# Designing a minibinder against TsaE

A leucine in a glycine-rich loop offers a hydrophobic foothold on TsaE, the tRNA threonylcarbamoyladenosine biosynthesis protein from Sulfurivirga caldicuralii. Nearby lie aromatic side chains and a basic patch.

Target sequence: MRCEDEAATRALAERLAHCLVEHRAFEKGTVLALYGDLGTGKTFFARALIQALLPDARVKSPTYTLFERYDTSYGPVYHWDLYRLCEPEELEYVGLRDLLQPPCLHIVEWPEKGAGVLPDADITVSGQVCGEQCRLFTVQIGMELV

Starting 70-residue minibinder: ESALERARRAYRERFDELKAAGLSRDELMEAAIYIRDYVYDHPEEFGIPPEAEDENFFGFEEVVAEYLNQ

Backbone model:
Amino acid sequence: MRCEDEAATRALAERLAHCLVEHRAFEKGTVLALYGDLGTGKTFFARALIQALLPDARVKSPTYTLFERYDTSYGPVYHWDLYRLCEPEELEYVGLRDLLQPPCLHIVEWPEKGAGVLPDADITVSGQVCGEQCRLFTVQIGMELV
Amino acid sequence: ESALERARRAYRERFDELKAAGLSRDELMEAAIYIRDYVYDHPEEFGIPPEAEDENFFGFEEVVAEYLNQ
């Protein structure tokens, strides 16, 4: 999906949020992984996605706190930033297995840092710079959508 | 000046200071994350309206891509 500016990126994230709700992603327990280097729009995308579900949320990447919880009418959203994760086992120490119990939606930045402990993502979103203001987002769905 | 232009200027000034210090790419990534969080938490120090959160975040994404990816 080619996004020429911030408004297009927000619109894409909003469409994904509505799709997740329509397909009962919270009730199933869903992991959404965000791939891309710094500057590809991952944090803006995560912010837009969360704000579609909780419009007044103040969202930033929880780089130093590992994750942040947002309580929406559909269930909890956990926004993770694994950039500073030293070992994947740290996810076990913060209780990841309990947090994966539905209802939940997990939005994970730098998911490769959690390899070996973090479950396979149900949805992946990969961001790429395609121009000065242009970002290309590739959305791959590995979960059954009904 | 728009909120997005103010955000771009704030981030460019911060990254220009970092480039003058001769940091490696990895050091620039660490510093960029710190700058992102600081400007997001203190937008008024940079002339960015606090309600212009989208412009702040998008401005960061745009400028950091310029500085890290050439």
């Amino acid at each position: 999906m080619r996004c020429e500016d911030e408004a297009a990126t927000r619109a894409l994230a909003e469409r994904l949020a509505h799709c997740l709700v329509e397909h009962r992603a919270f009730e199933k327990g869903t992991v959404l992984a965000l791939y891309g280097d710094l500057g590809t729009g991952k944090t803006f995308f995560a912010r837009a996605l969360i704000q579609a579900l909780l419009p007044d949320a103040r969202v930033k990447s929880p780089t130093y706190t590992l994750f942040e919880r947002y309580d929406t009418s559909y269930g909890p959203v956990y926004h993770w930033d694994l950039y500073r994760l030293c070992e994947p086992e740290e996810l076990e120490y913060v209780g990841l297995r309990d947090l994966l119990q539905p209802p939940c939606l997990h939005i994970v930045e730098w998911p490769e840092k959690g390899a070996g402990v973090l479950p396979d993502a149900d949805i992946t979103v990969s961001g790429q710079v395609c121009g000065e203001q242009c970002r290309l987002f590739t959305v791959q769905i590995g979960m059954e959508l009904v | 000046e728009s909120a997005l232009e103010r955000a771009r200027r704030a981030y460019r000034e911060r990254f220009d200071e970092l480039k003058a210090a001769g940091l490696s790419r990895d050091e620039l990534m660490e510093a960029a994350i710190y700058i992102r969080d600081y400007v997001y938490d203190h937008p008024e120090e940079f002339g960015i309206p606090p309600e212009a959160e989208d412009e702040n975040f998008f401005g960061f994404e745009e400028v950091v891509a310029e500085y890290l990816n050439q």

The binder meets this site mainly through its second and third helices. Every structure and binding verdict here is computed, not measured. Each round mutates the working design, the best so far, and is judged against it.

## Round 1: F to L at position 60

Is this mutation a gain, a loss or neutral for binding?

Prediction: A large loss. Binder F60, in helix 3, rests against target L38. With leucine, the complex cannot be modelled reliably. Both side chains are hydrophobic, so the ring's size or shape probably matters.

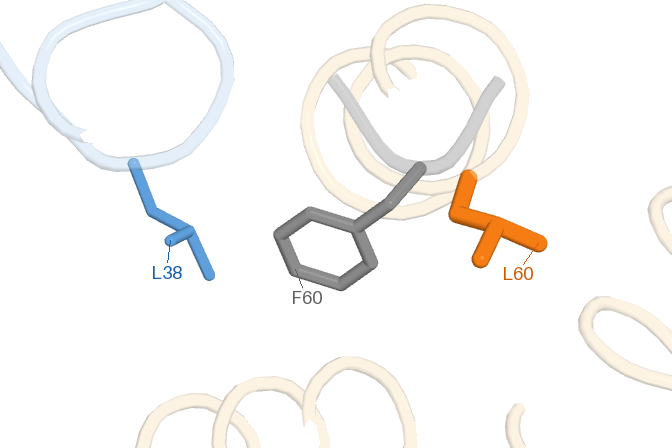
F to L at position 60 near target L38, with the old side chain gray, the new one orange and target residues blue. Each close-up shows one of several predicted models, with close polar atoms joined by dashes; the text counts only contacts that most of the models share.

## Round 2: I to G at position 33, F to R at position 58

Does this pair undermine the working design?

Prediction: Yes, binding weakens. Binder I33, in helix 2, nestles among target L38, T63, Y64 and Y83, while binder F58, in helix 3, meets target D5, E6 and F44. The variant has no dependable placement. Either lost hydrophobic side chain could be responsible.

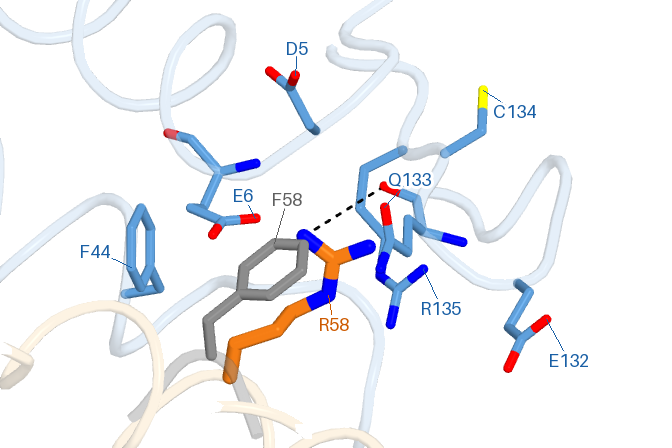
F to R at position 58, with target D5, E6, F44 and Q133.

## Round 3: R to L at position 36, E to D at position 61

My budget covers only improved binders. Does this pair qualify?

Prediction: It doesn't; binding drops sharply. Binder R36 hydrogen-bonds to target T63, which leucine's side chain cannot do. Binder E61 bonds to the backbone of target G39 and G41. The new arrangement is uncertain, and this round alone cannot assign blame.

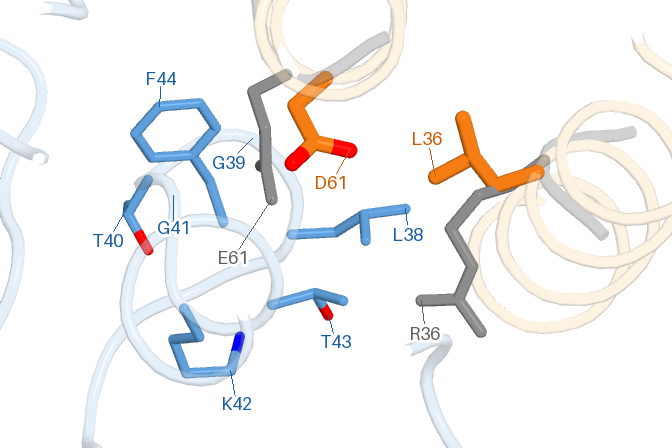
E to D at position 61 and R to L at position 36, with target L38 through F44.

## Round 4: E to L at position 53

Gain, loss or neutral for this variant?

Prediction: A loss. Binder E53, in helix 3, forms salt bridges with target R47 and R58. Leucine yields no trustworthy complex, plausibly because it leaves those arginines without an acidic partner.

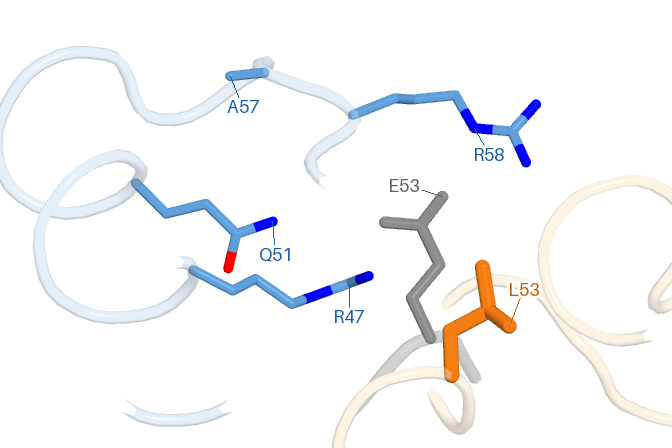
E to L at position 53, with target R47, Q51 and R58.

## Round 5: E to D at position 61

Does this mutation undercut the existing interface?

Prediction: No, it builds on it, and D61 enters the working design. The shorter acid gives up the hydrogen bonds to target G39 and G41, but still touches G39 and keeps its backbone bond to target R135. These contacts do not explain the gain. The result does point to the R36 mutation as the likely problem in round 3.

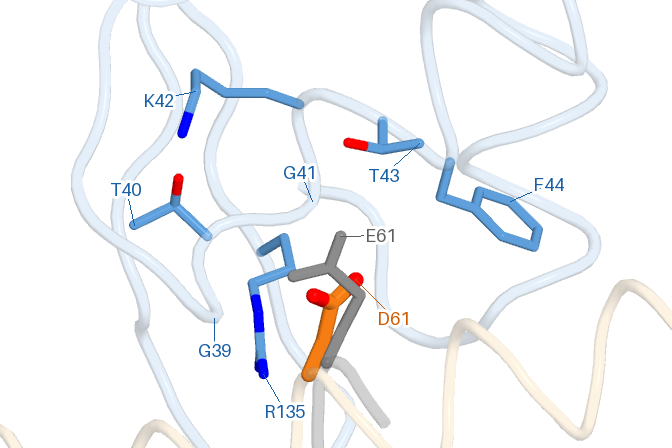
E to D at position 61, with target G39, G41 and R135.

## Round 6: F to E at position 57

If I can only afford improvements, does this one qualify?

Prediction: It doesn't; binding goes down. Binder F57, in helix 3, lies against target T43, R47 and K60. Glutamate trades the K60 contact for target F44 and forms a salt bridge with R47. Meanwhile, binder E53 loses its own R47 bridge and bonds to target Q51. The acids may be competing for one arginine.

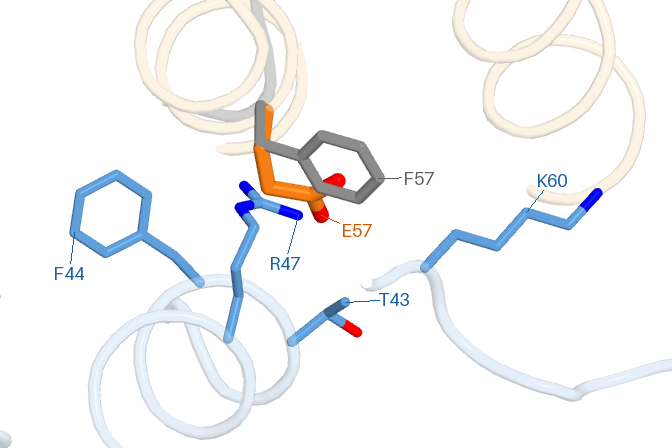
F to E at position 57, with target T43, F44, R47 and K60.

## Round 7: A to K at position 65

How should this variant be labelled: gain, loss or neutral?

Prediction: A large loss. Binder A65, in helix 3, only grazes target G39, V129 and R135. Lysine leaves the binding geometry unresolved. A long, positive side chain may be crowded here or repelled by R135.

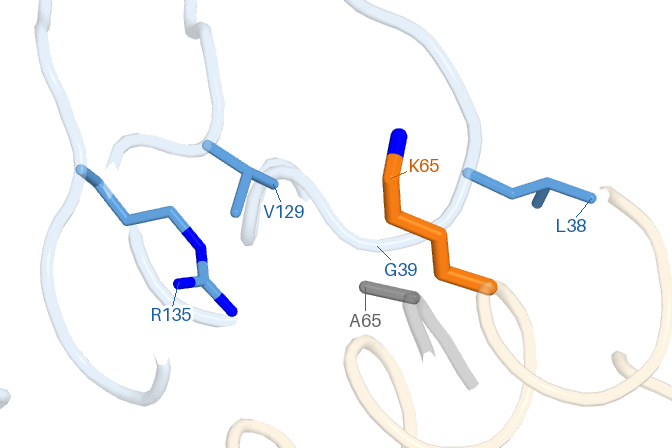
A to K at position 65, with target G39, V129 and R135.

## Round 8: R to Q at position 8

Does this mutation undermine what already works?

Prediction: Yes, it does. Binder R8, in helix 1, just brushes target Q133, and glutamine makes no lasting contact. Elsewhere, binder I33 loses target Y64, and binder Y40 no longer leans on target V59. The effect may be indirect, through a shift in how the binder sits.

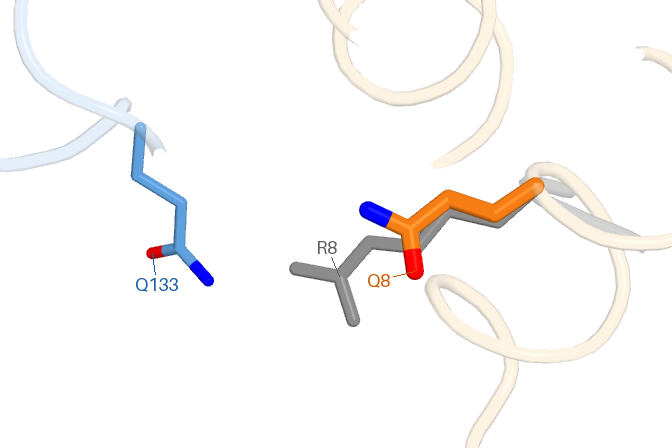
R to Q at position 8, with target Q133.

## Round 9: R to Q at position 36, E to K at position 53

Does this pair earn a place in a budget reserved for better binders?

Prediction: It doesn't; binding falls steeply. No credible complex emerges. Binder K53 would put a positive charge beside target R47 and R58, and binder Q36 may be too short to reach target T63. Their effects cannot be separated.

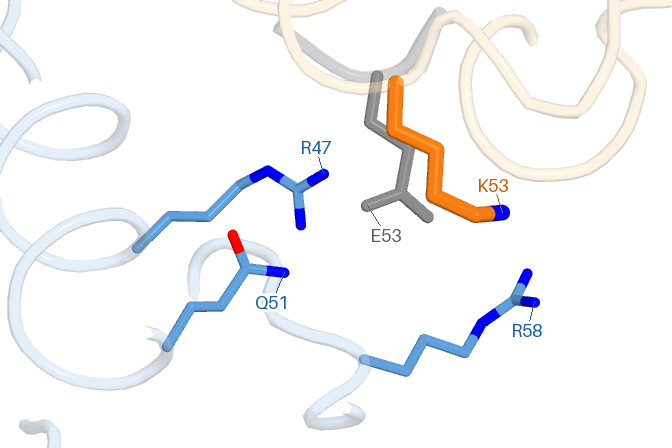
E to K at position 53, with target R47, Q51 and R58.

## Round 10: I to V at position 33

Is this a gain, a loss or neutral?

Prediction: A loss. Valine retains target L38 and T63 but no longer reaches target Y64 and Y83. Isoleucine's extra carbon appears necessary to fill this hydrophobic patch, consistent with the glycine result in round 2.

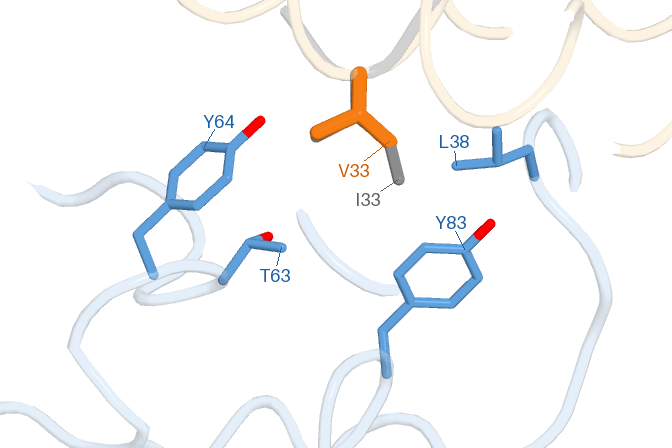
I to V at position 33, with target L38, T63, Y64 and Y83.

## Round 11: D to N at position 54

Does this mutation erode the working design's hold?

Prediction: Yes, binding weakens. Binder D54, in helix 3, forms salt bridges with target R10 and R47. Asparagine reduces these to hydrogen bonds while still touching target F44, and binder Y40 stops resting on target V59. With shape nearly unchanged, the missing charge is the likely cause.

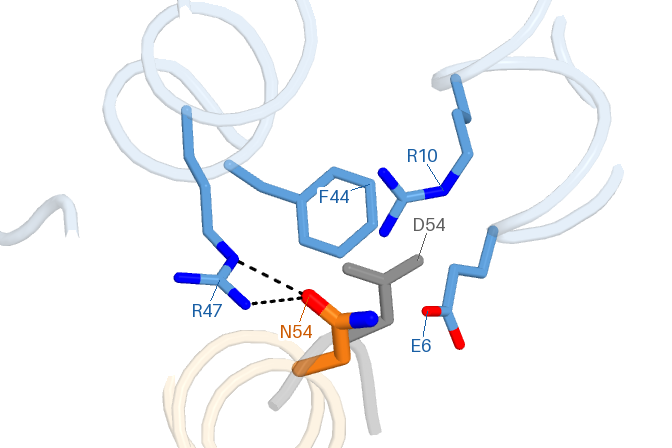
D to N at position 54, with target R10, F44 and R47.

## Round 12: M to K at position 29

I can fund only stronger binders. Does this variant qualify?

Prediction: It doesn't; binding is far weaker. Binder M29, in helix 2, fits against target L38, Y83 and W110. With lysine, the binder finds no reliable position, probably because burying a charge among these hydrophobic side chains is costly.

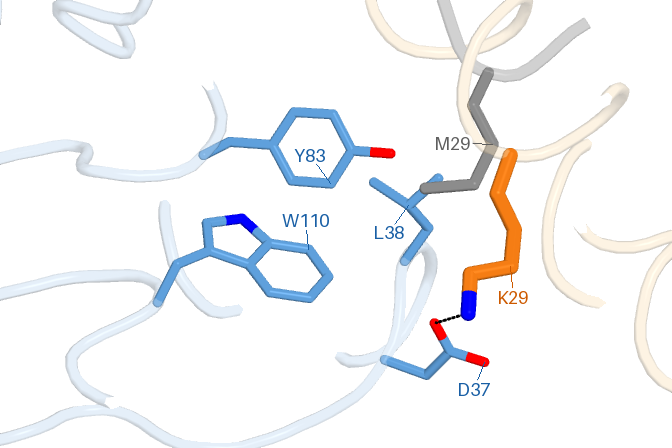
M to K at position 29, with target L38, Y83 and W110.

## Round 13: V to F at position 64

Which label fits this variant: gain, loss or neutral?

Prediction: Loss. Binder V64, in helix 3, touches target L38. Phenylalanine does too, but gains no new partner, and binder Y40 slips off target V59. The extra bulk may nudge the binder out of place.

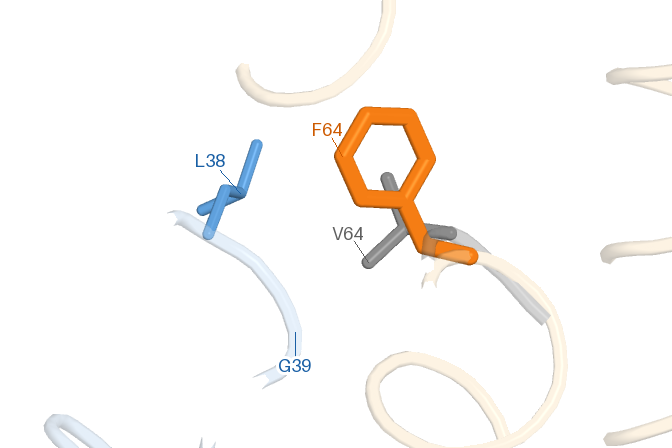
V to F at position 64, with target L38 and G39.

## Round 14: E to D at position 53, E to I at position 62

Does this pair undermine the interface?

Prediction: No, it builds on it, and both mutations are kept. Binder D53 retains the salt bridge to target R47 but not to target R58. Binder I62 touches target E132, as glutamate did, without the like charge. Binder R8 gains a salt bridge to E132, while binder Y40 stops leaning on target V59. Relieved repulsion may help, but neither mutation is tested alone.

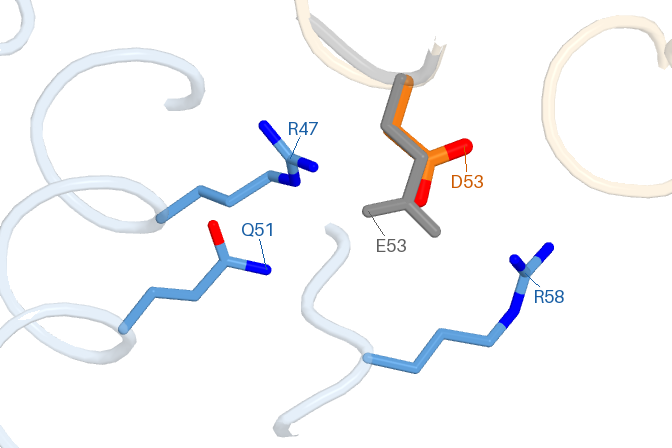
E to D at position 53, with target R47, Q51 and R58.

## Round 15: F to R at position 58, I to E at position 62

With money only for improvements, does this pair qualify?

Prediction: It doesn't; binding drops greatly. The variant's placement is unreliable. It removes the binder's ring from target D5, E6, F44 and Q133, and returns an acid beside target E132. Either could contribute.

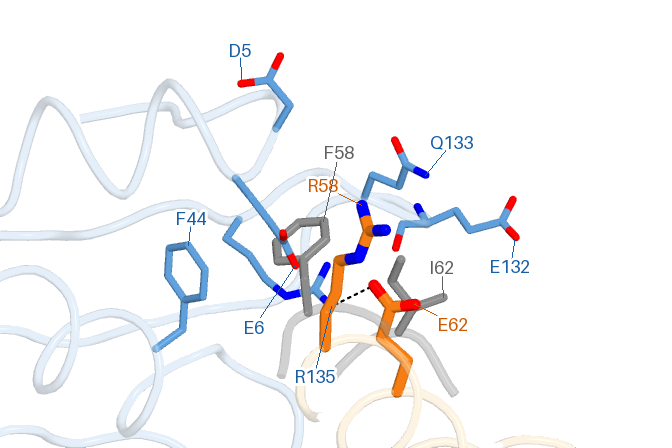
F to R at position 58 and I to E at position 62, with target E6, F44, E132 and Q133.

## Round 16: F to E at position 57

In the current working design, is this a gain, a loss or neutral?

Prediction: A gain, and E57 is carried forward. As in round 6, it touches target T43 and F44 and takes over the R47 salt bridge from binder position 53. This time, binder D37 also pairs with target K60 and touches target Y64, and binder Y40 settles back on target V59. The reversal suggests that D53, I62 or both let the binder accommodate this acid.

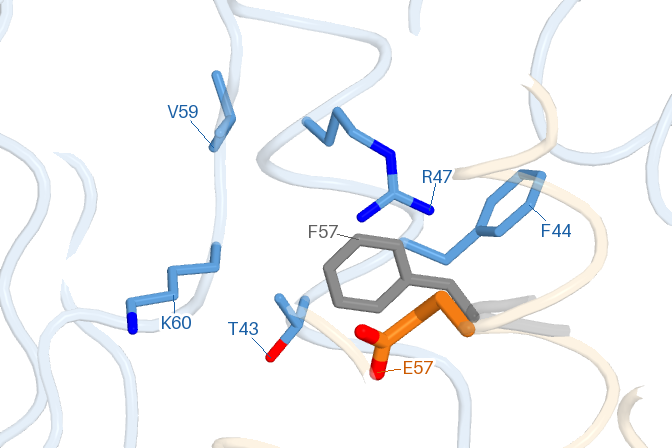
F to E at position 57, with target T43, F44, R47 and K60.

## Round 17: E to F at position 57, F to E at position 58

Does this swap undermine the working design?

Prediction: Yes, binding weakens. Binder F57 hands the target R47 salt bridge back to binder D53, and binder D37 loses its bridge to target K60. Binder E58 bonds to target Q133, but loses target F44 and sits near the like charge of target E6. Both mutations plausibly cost something.

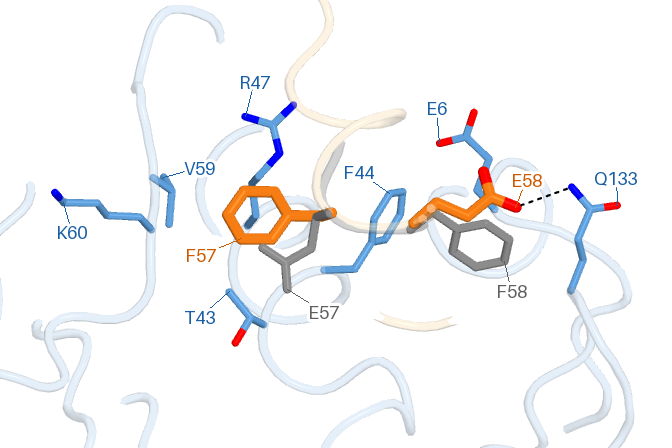
E to F at position 57 and F to E at position 58, with target E6, F44, R47 and Q133.

## The final design

The best design comes from round 16. It carries E to D at positions 53 and 61, F to E at position 57, and E to I at position 62. Its predicted binding is far better than the start's, with a confidently modelled interface.

Final sequence: ESALERARRAYRERFDELKAAGLSRDELMEAAIYIRDYVYDHPEEFGIPPEADDENEFGFDIVVAEYLNQ

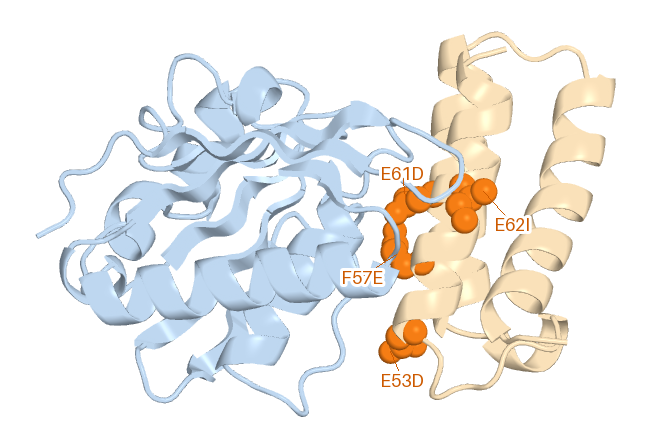
The final complex, with the target pale blue, the binder pale orange and side chains that differ from the start as orange spheres.

## What does TsaE want from a binder?

The predictions favor well-fitted hydrophobic side chains around target L38 and its aromatic neighbors: binder M29, I33, F60 and V64. Binder F58 seems suited to target F44, though it is only changed alongside other mutations.

Facing target R10, R47 and R58, they favor acids at binder positions 53 and 54, with E57 helping only once D53 and I62 are present. Binder D37 and D41 pair with target K60, and the shorter D61 suits the glycine-rich loop. Binder R8 and uncharged I62 face target E132, while binder R36 bonds to target T63.

The predictions argue against shrinking binder positions 33 or 60, enlarging 64, placing lysine at 29 or 65, and removing the negative charge at 53 or 54.